Mutations in a minibinder against small ribosomal subunit protein uS10

The target is small ribosomal subunit protein uS10 from Nanoarchaeota, or possibly one domain of it.

Target sequence: MSMIRIKMWGTDLDTLNHFTNSILKIIEQLGIEKRGPVTLPTKIIRIPSMRTLGKRGTKIYETYQMKIYRRFIDVANDERFFKSYFINMQIPSRGFRISLKILK

Starting binder sequence: SEDEDDDEEVSPEQLEMAYRRAIAAIRRGDYDLLKRIMRKRKYKFSVRRLMELWALLNQLNGVEVEIEEDDQ

In silico complex, binder last:
Amino acid sequence: MSMIRIKMWGTDLDTLNHFTNSILKIIEQLGIEKRGPVTLPTKIIRIPSMRTLGKRGTKIYETYQMKIYRRFIDVANDERFFKSYFINMQIPSRGFRISLKILK
Amino acid sequence: SEDEDDDEEVSPEQLEMAYRRAIAAIRRGDYDLLKRIMRKRKYKFSVRRLMELWALLNQLNGVEVEIEEDDQ
């Protein structure tokens, strides 16, 4: 039985968790095989920005960090998973990216 | 207590029609029709086709989706 890897990327951890939990609920209700979820290393993007300190007008550089959270979950290659997803209509918000890959 | 309506057979032509109806339902936002099609267990779409429908639905709703080909 092949598996399908669902990879997820997002900047909002709560959105990512909500999506992951909805998938896990479907898997549990259907009783299909899964592996994970597996948390991948968080990607950090550093963006330098210049700020003015208000008291003396001194300019400094500050580095803002944007974190891209990543994880995947493997589910059995089973049509019931996708059909159940359509019935529940769980569409994540913008700023979220999904990749699907058939394993083996 | 189990139902056995799922033993119904469909021709390849009926399955293709159901798939095209699912595409049309997604494109016009007729999610009641989409759900009705997906509830019928007799329509045994390939997982690849289901992934393509899933990608279409999410892309039309502004989510980036890609299906990776496994080259090795």

All structures and binding effects described here are computed predictions, not experimental measurements.

1. The first candidate changes binder methionine 38 to tryptophan. Met38, in helix 2, rests against target Phe86. The predicted verdict is a loss, and the starting design remains the running best. Trp38 keeps that contact and reaches target Lys83, but binder Arg39 leaves target Ile87, and the backbone of binder Lys40 loses its hydrogen bond to target Lys83. The bulky indole may displace its neighbours.

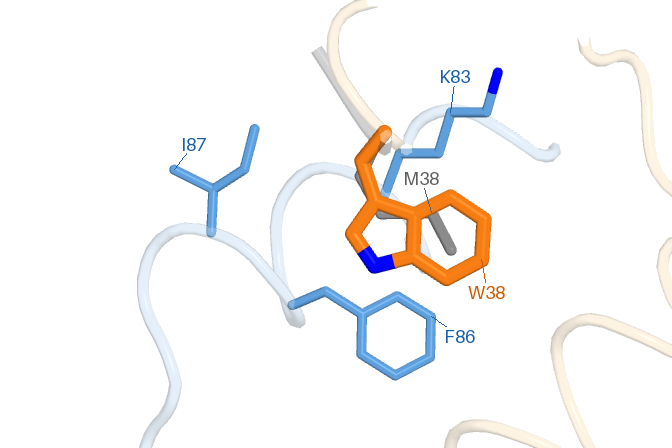
Methionine 38 to tryptophan, with the old side chain in gray, the new one in orange, and target Lys83, Phe86 and Ile87 in blue. Each close-up shows one of several predicted models, with close polar atoms joined by dashes; the discussion ignores those that don't recur across predictions.

2. The mutation is asparagine 58 to phenylalanine, in binder helix 3. Asn58 only grazes target Tyr85, Ile91 and Pro92. Predicted binding goes up, and Phe58 is carried forward in the running best. The ring packs against those residues and against target Phe19 and Ile98. Binder Trp54 also gains target Phe19, and binder Val47 gains target Asp78. The aromatic side chain probably fills a hydrophobic pocket that the small, polar amide leaves largely empty.

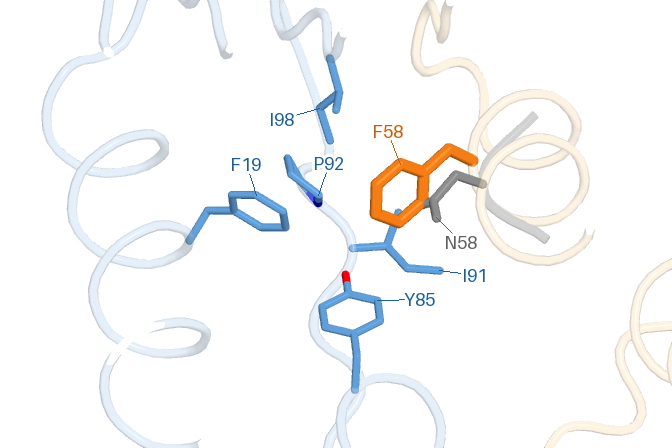
Asparagine 58 to phenylalanine, with target Phe19, Tyr85, Ile91, Pro92 and Ile98.

3. This candidate combines aspartate 3 to methionine with leucine 57 to isoleucine. Binder Asp3, in a loop, has no lasting target contact, while Leu57 in helix 3 meets target Phe86, Met89 and Ile91. With both mutations in the binder, computed affinity holds, and neither is kept. Met3 reaches target Lys83 and Ile87, and Ile57 retains the partners of leucine. Target Phe86 gains binder Leu50 but loses binder Leu34, so the packing changes may cancel.

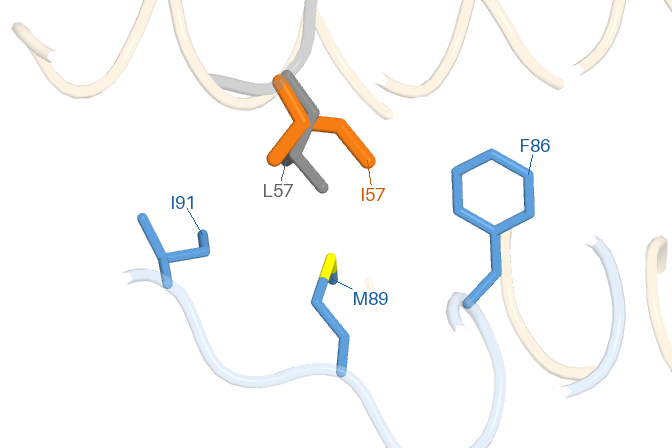
Leucine 57 to isoleucine, with target Phe86, Met89 and Ile91.

4. The mutation is leucine 34 to valine, in binder helix 2, where Leu34 lies against target Phe86. It is predicted to be affinity-neutral, and the running best is unchanged. Val34 still reaches the same ring, which suggests that a shorter aliphatic side chain is enough here.

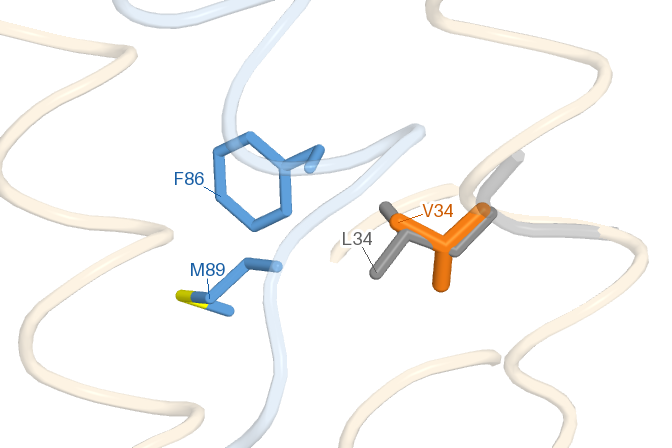
Leucine 34 to valine, with target Phe86 and Met89.

5. Methionine 51 to lysine is paired with glutamate 68 to arginine. Binder Met51, in helix 3, contacts target Phe82, Leu100 and Ile102. Binder loop residue Glu68 hydrogen-bonds to target Ser99, pairs its backbone with target Leu100 and touches target Lys101. The computed verdict is a large loss, and the pair is dropped. Lys51 loses target Ile102, and Arg68 loses the bond to target Ser99. A charge among hydrophobic residues and an arginine beside a lysine could each be costly, but their effects are not separated.

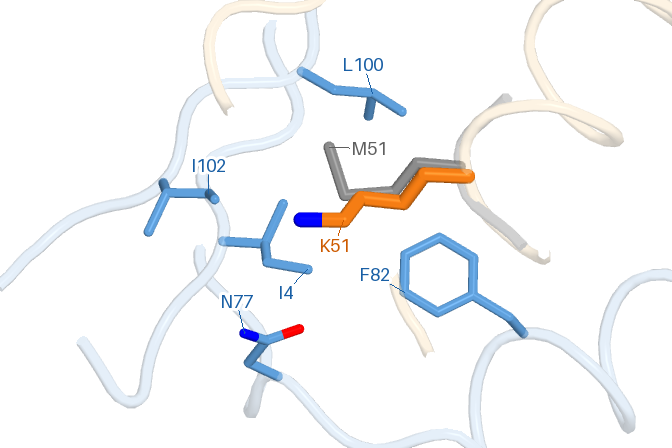
Methionine 51 to lysine, with target Ile4, Asn77, Phe82, Leu100 and Ile102.

6. Two binder loop residues change: arginine 41 to leucine and phenylalanine 45 to threonine. Both original residues brush target Lys83, and Phe45 also skims target Glu79. Modelled binding goes down, so the running best stands. Leu41 contacts target Lys83 and hydrogen-bonds to it through the backbone, while the Thr45 backbone bonds to target Glu79. However, target Lys83 loses its contact with binder Met38 and its bond to binder Lys40. The rearrangement may cost more than the new bonds return.

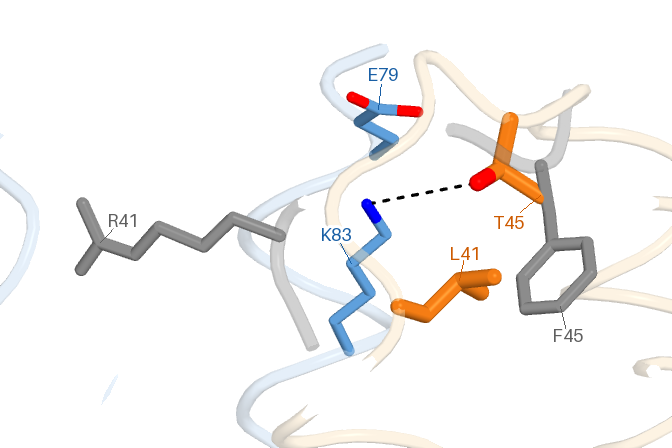
Arginine 41 to leucine and phenylalanine 45 to threonine, with target Glu79 and Lys83.

7. This candidate carries phenylalanine 58 to valine and glutamate 68 to asparagine. Binder Phe58 sits among target Phe19, Tyr85, Ile91, Pro92 and Ile98, and binder Glu68 lies along target Ser99, Leu100 and Lys101. When these mutations enter the binder, predicted affinity falls sharply, and both are discarded. Val58 makes no stable target contact, and Asn68 keeps only the backbone bond to target Leu100. Emptying the pocket is a plausible cause, given candidate 2, although position 68 may contribute as well.

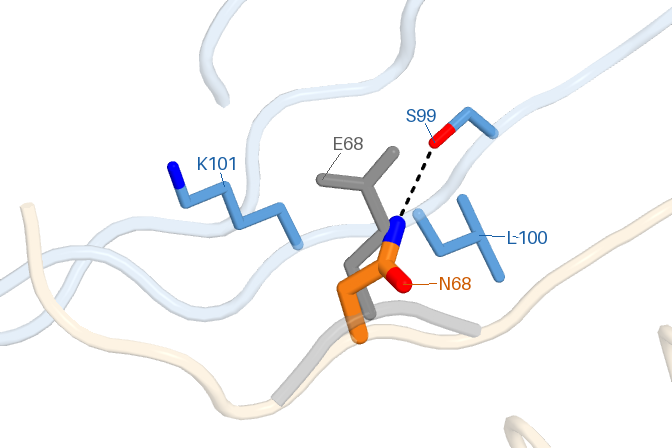
Glutamate 68 to asparagine, with target Ser99, Leu100 and Lys101.

8. The mutations are methionine 51 to valine and glutamate 64 to glutamine. Binder Met51 touches target Phe82, Leu100 and Ile102. Binder loop residue Glu64 forms a salt bridge with target Arg97 and a backbone bond with target Ile98. The pair is computed to be affinity-reducing and is not retained. Val51 falls short of target Ile102, while Gln64 loses the salt bridge and adds a backbone bond to target Phe96. Shorter reach, the missing charge or both could explain the decline.

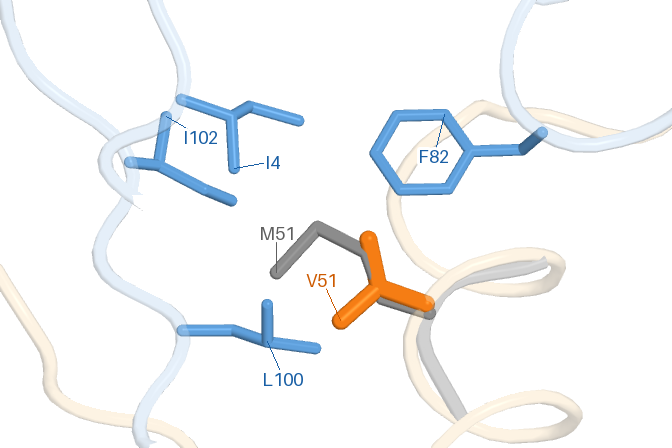
Methionine 51 to valine, with target Ile4, Phe82, Leu100 and Ile102.

9. Aspartate 3 to glutamate accompanies glutamate 52 to lysine. Neither binder residue, in the opening loop and helix 3 respectively, touches the target consistently. The predicted verdict is neutral, and the running best stays. The replacements make no steady contact either, which probably explains why even a charge reversal is tolerated.

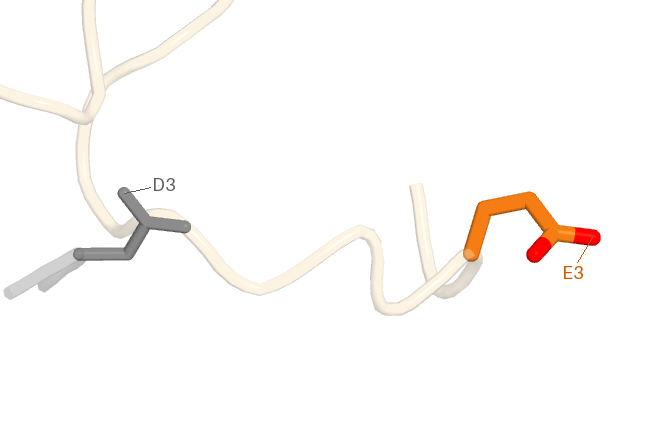
Aspartate 3 to glutamate, with the old binder overlaid on the new pose and no target residue near enough to draw.

10. In binder helix 2, this candidate changes lysine 35 to histidine and methionine 38 to isoleucine. Lys35 contacts target Ile87, and Met38 contacts target Lys83, Phe86 and Ile87. Binding is predicted to go down, and neither mutation is kept. His35 trades target Ile87 for Met89 and hydrogen-bonds to the backbone of target Phe86. Ile38 also leaves target Ile87, and binder Lys40 loses its bond to target Lys83. These losses may outweigh the added contacts.

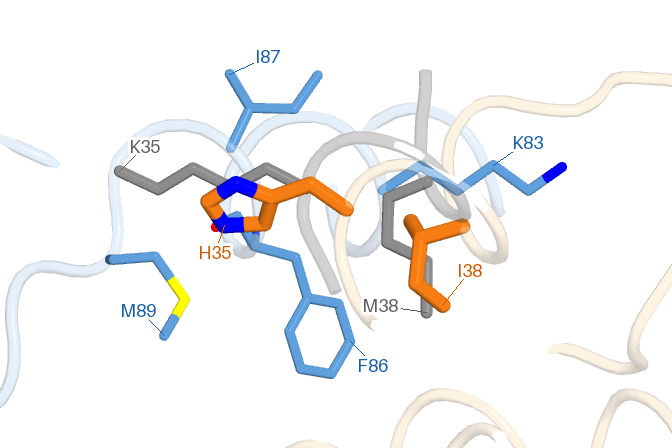
Lysine 35 to histidine and methionine 38 to isoleucine, with target Lys83, Phe86, Ile87 and Met89.

11. Binder helix 3 receives tryptophan 54 to methionine and asparagine 61 to histidine. Trp54 contacts target Ile6, Phe19, Phe82, Tyr85, Phe86 and Leu100, while Asn61 touches target Ile91. With this pair in the binder, predicted affinity rises greatly, and both mutations join the running best. Met54 touches only target Phe82 and Tyr85, and His61 stays on target Ile91, so the contacts do not explain the gain. A flexible methionine might fit beside binder Phe58 with less strain, but neither mutation is tested alone.

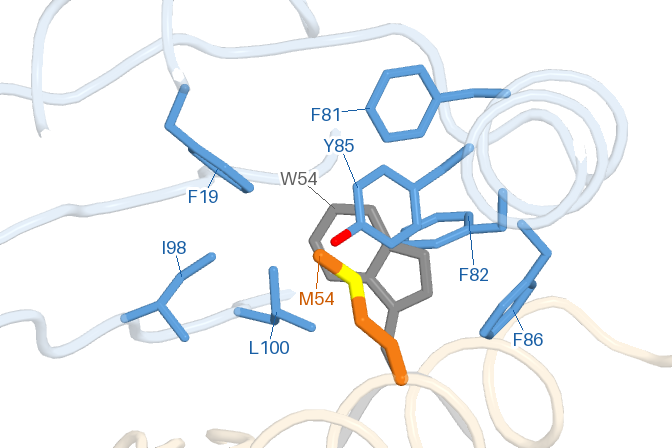
Tryptophan 54 to methionine, with target Phe19, Phe81, Phe82, Tyr85, Phe86, Ile98 and Leu100.

12. The mutations are tyrosine 43 to arginine and valine 47 to isoleucine. The backbone of binder loop residue Tyr43 bonds to target Lys83, and Val47 in helix 3 meets target Asn77, Asp78, Glu79 and Phe82. The prediction classes the pair as affinity-reducing, and it is set aside. Both replacements preserve these contacts, which leaves the cause unclear. Binder Leu50 does lose target Lys83, so added bulk or positive charge nearby may disturb the fit.

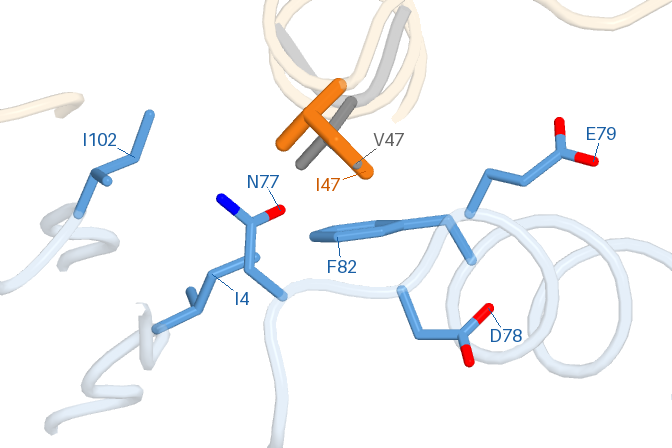
Valine 47 to isoleucine, with target Ile4, Asn77, Asp78, Glu79, Phe82 and Ile102.

13. The mutation is glutamate 69 to proline, at a binder loop position without persistent target contact. The modelled verdict is neutral, and the running best keeps Glu69. Pro69 lightly touches target Lys101, binder Asp71 forms a salt bridge with that lysine, and binder Met54 gains target Phe86. The bridge may add little because it lies near the end of the chain, where mobility and water can weaken charge pairs.

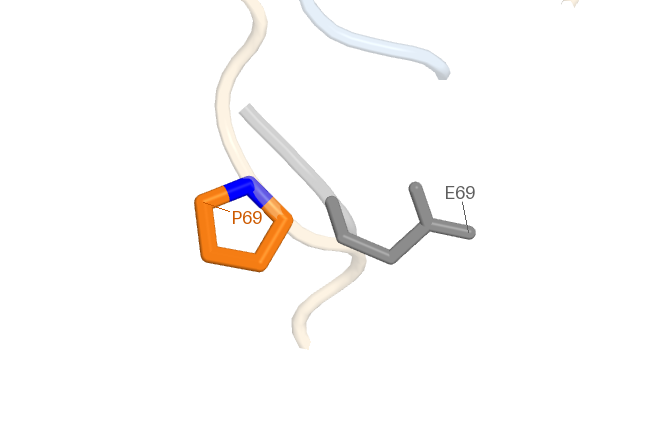
Glutamate 69 to proline, with no target residue near enough to draw.

14. This candidate combines valine 47 to threonine with histidine 61 to asparagine. Binder Val47 contacts target Asn77, Asp78, Glu79 and Phe82, and binder His61 contacts target Ile91. Expected binding stays put, as does the running best. Thr47 packs against target Asn77 and Ile102 and hydrogen-bonds to the former, perhaps offsetting lost packing. Asn61 still touches target Ile91. Tolerance of this reversal hints that Met54 matters more in candidate 11, though the change at position 47 prevents a clean assignment.

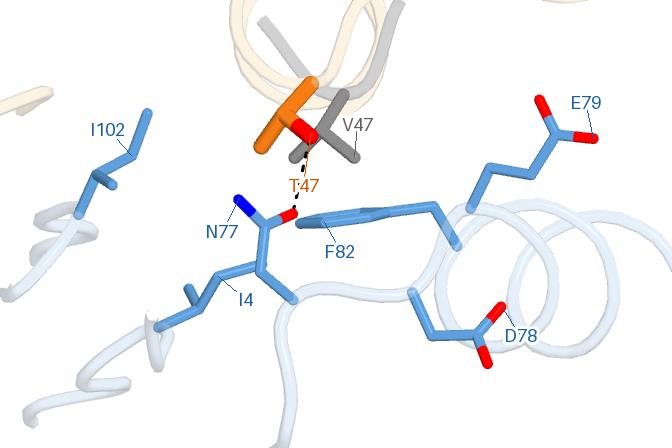
Valine 47 to threonine, with target Ile4, Asn77, Asp78, Glu79, Phe82 and Ile102.

15. Lysine 35 to arginine is paired with glutamate 69 to valine. Binder Lys35 lies against target Ile87, while binder Glu69 has no regular partner on the target. Once both are introduced, computed affinity holds, and neither is carried forward. Arg35 stays on target Ile87 and adds a hydrogen bond to its backbone, and Val69 remains unengaged. Arginine seems to serve much as lysine does here.

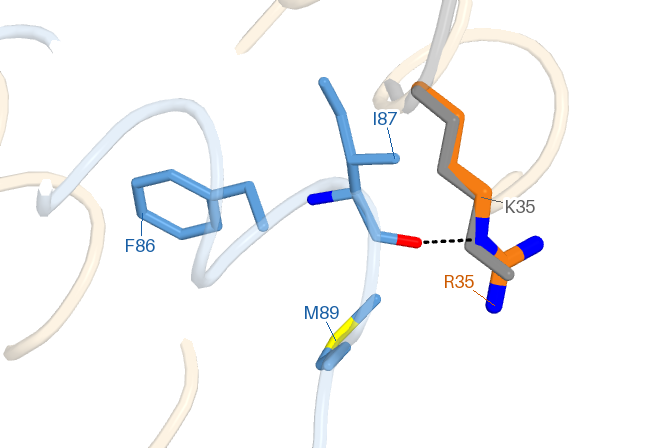
Lysine 35 to arginine, with target Phe86, Ile87 and Met89.

16. The mutations are arginine 39 to phenylalanine and glutamate 66 to asparagine. Binder Arg39, in helix 2, touches target Ile87. Glu66, in the binder strand, pairs its backbone with target Ile98 and Leu100 and contacts target Ser99. The combination is predicted to be affinity-reducing and is dropped. All these contacts persist, and binder Met51 gains target Ile4, so contacts do not account for the result. Removing a negative charge near target Arg97 is one possible cost.

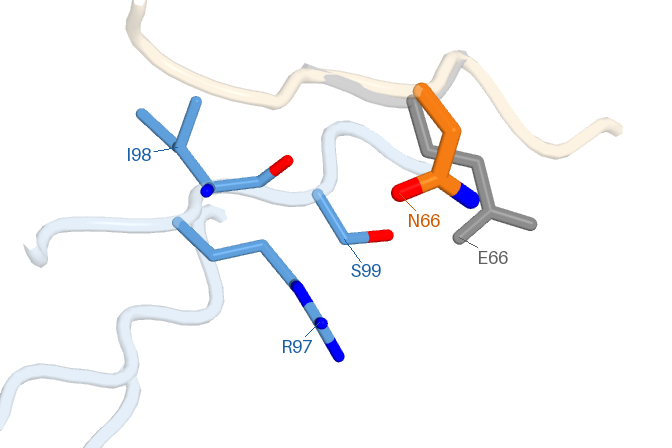
Glutamate 66 to asparagine, with target Arg97, Ile98 and Ser99.

17. This candidate carries valine 65 to alanine and glutamate 69 to proline. Val65, in the binder strand, rests on target Ile98, and binder Glu69 makes no lasting contact. The predicted verdict is a gain, and both enter the running best. Ala65 only grazes target Ile98, and binder Val63 leaves target Pro92. As in candidate 13, Pro69 brushes target Lys101, which forms a salt bridge with binder Asp71. Because Pro69 alone is neutral, the gain appears to require Ala65, alone or together with proline. A smaller side chain may let the strand settle more easily, though the contacts do not establish this.

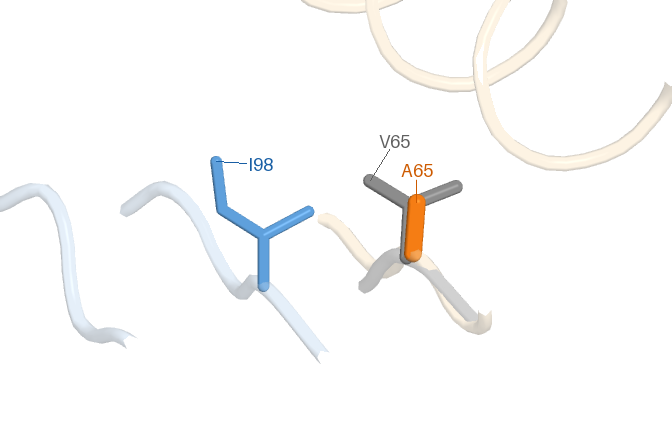
Valine 65 to alanine, with target Ile98.

The best design overall is candidate 17, which differs from the start by Met54, Phe58, His61, Ala65 and Pro69. It is predicted to bind far better than the starting design, and its interface is modelled with confidence.

Final binder sequence: SEDEDDDEEVSPEQLEMAYRRAIAAIRRGDYDLLKRIMRKRKYKFSVRRLMELMALLFQLHGVEAEIEPDDQ

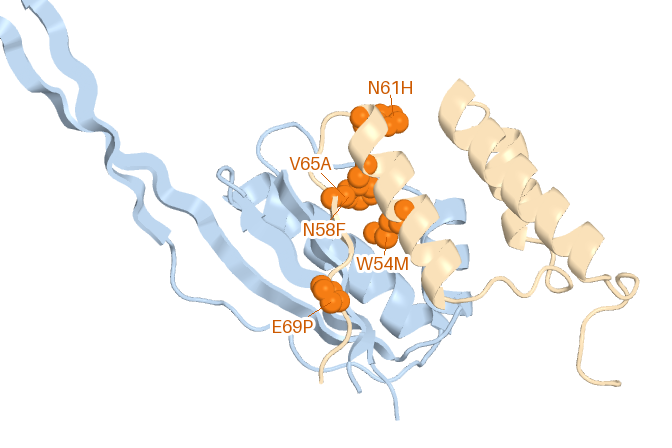
The final complex, with the target in pale blue, the binder in pale orange and side chains that differ from the start as orange spheres.

The predictions favor a binder that covers the target's hydrophobic surface with helices and pairs an extended segment with its strand. The clearest preference is for a large aromatic side chain at binder position 58, among target Phe19, Tyr85, Pro92 and Ile98. Binder Val47, Leu50, Met51, Leu53, Met54 and Leu57 supply nonpolar packing around target Phe82 and Phe86, with Met54 and His61 favored as a pair over tryptophan and asparagine. In helix 2, the favored arrangement has methionine at 38 and lysine or arginine at 35 against target Ile87, followed by backbone bonds from binder Lys40 and Tyr43 to target Lys83.

Along the target strand, the predictions favor backbone pairing through binder positions 64, 66 and 68, whose glutamates complement target Arg97 and Lys7, together with alanine at 65 and proline at 69. They argue against tryptophan at 38 and, on evidence from paired mutations only, against a short side chain at 58, a short or charged one at 51, and replacement of those glutamates. Every candidate that loses the bond from binder Lys40 to target Lys83 is also predicted to bind less well, even when it adds contacts elsewhere.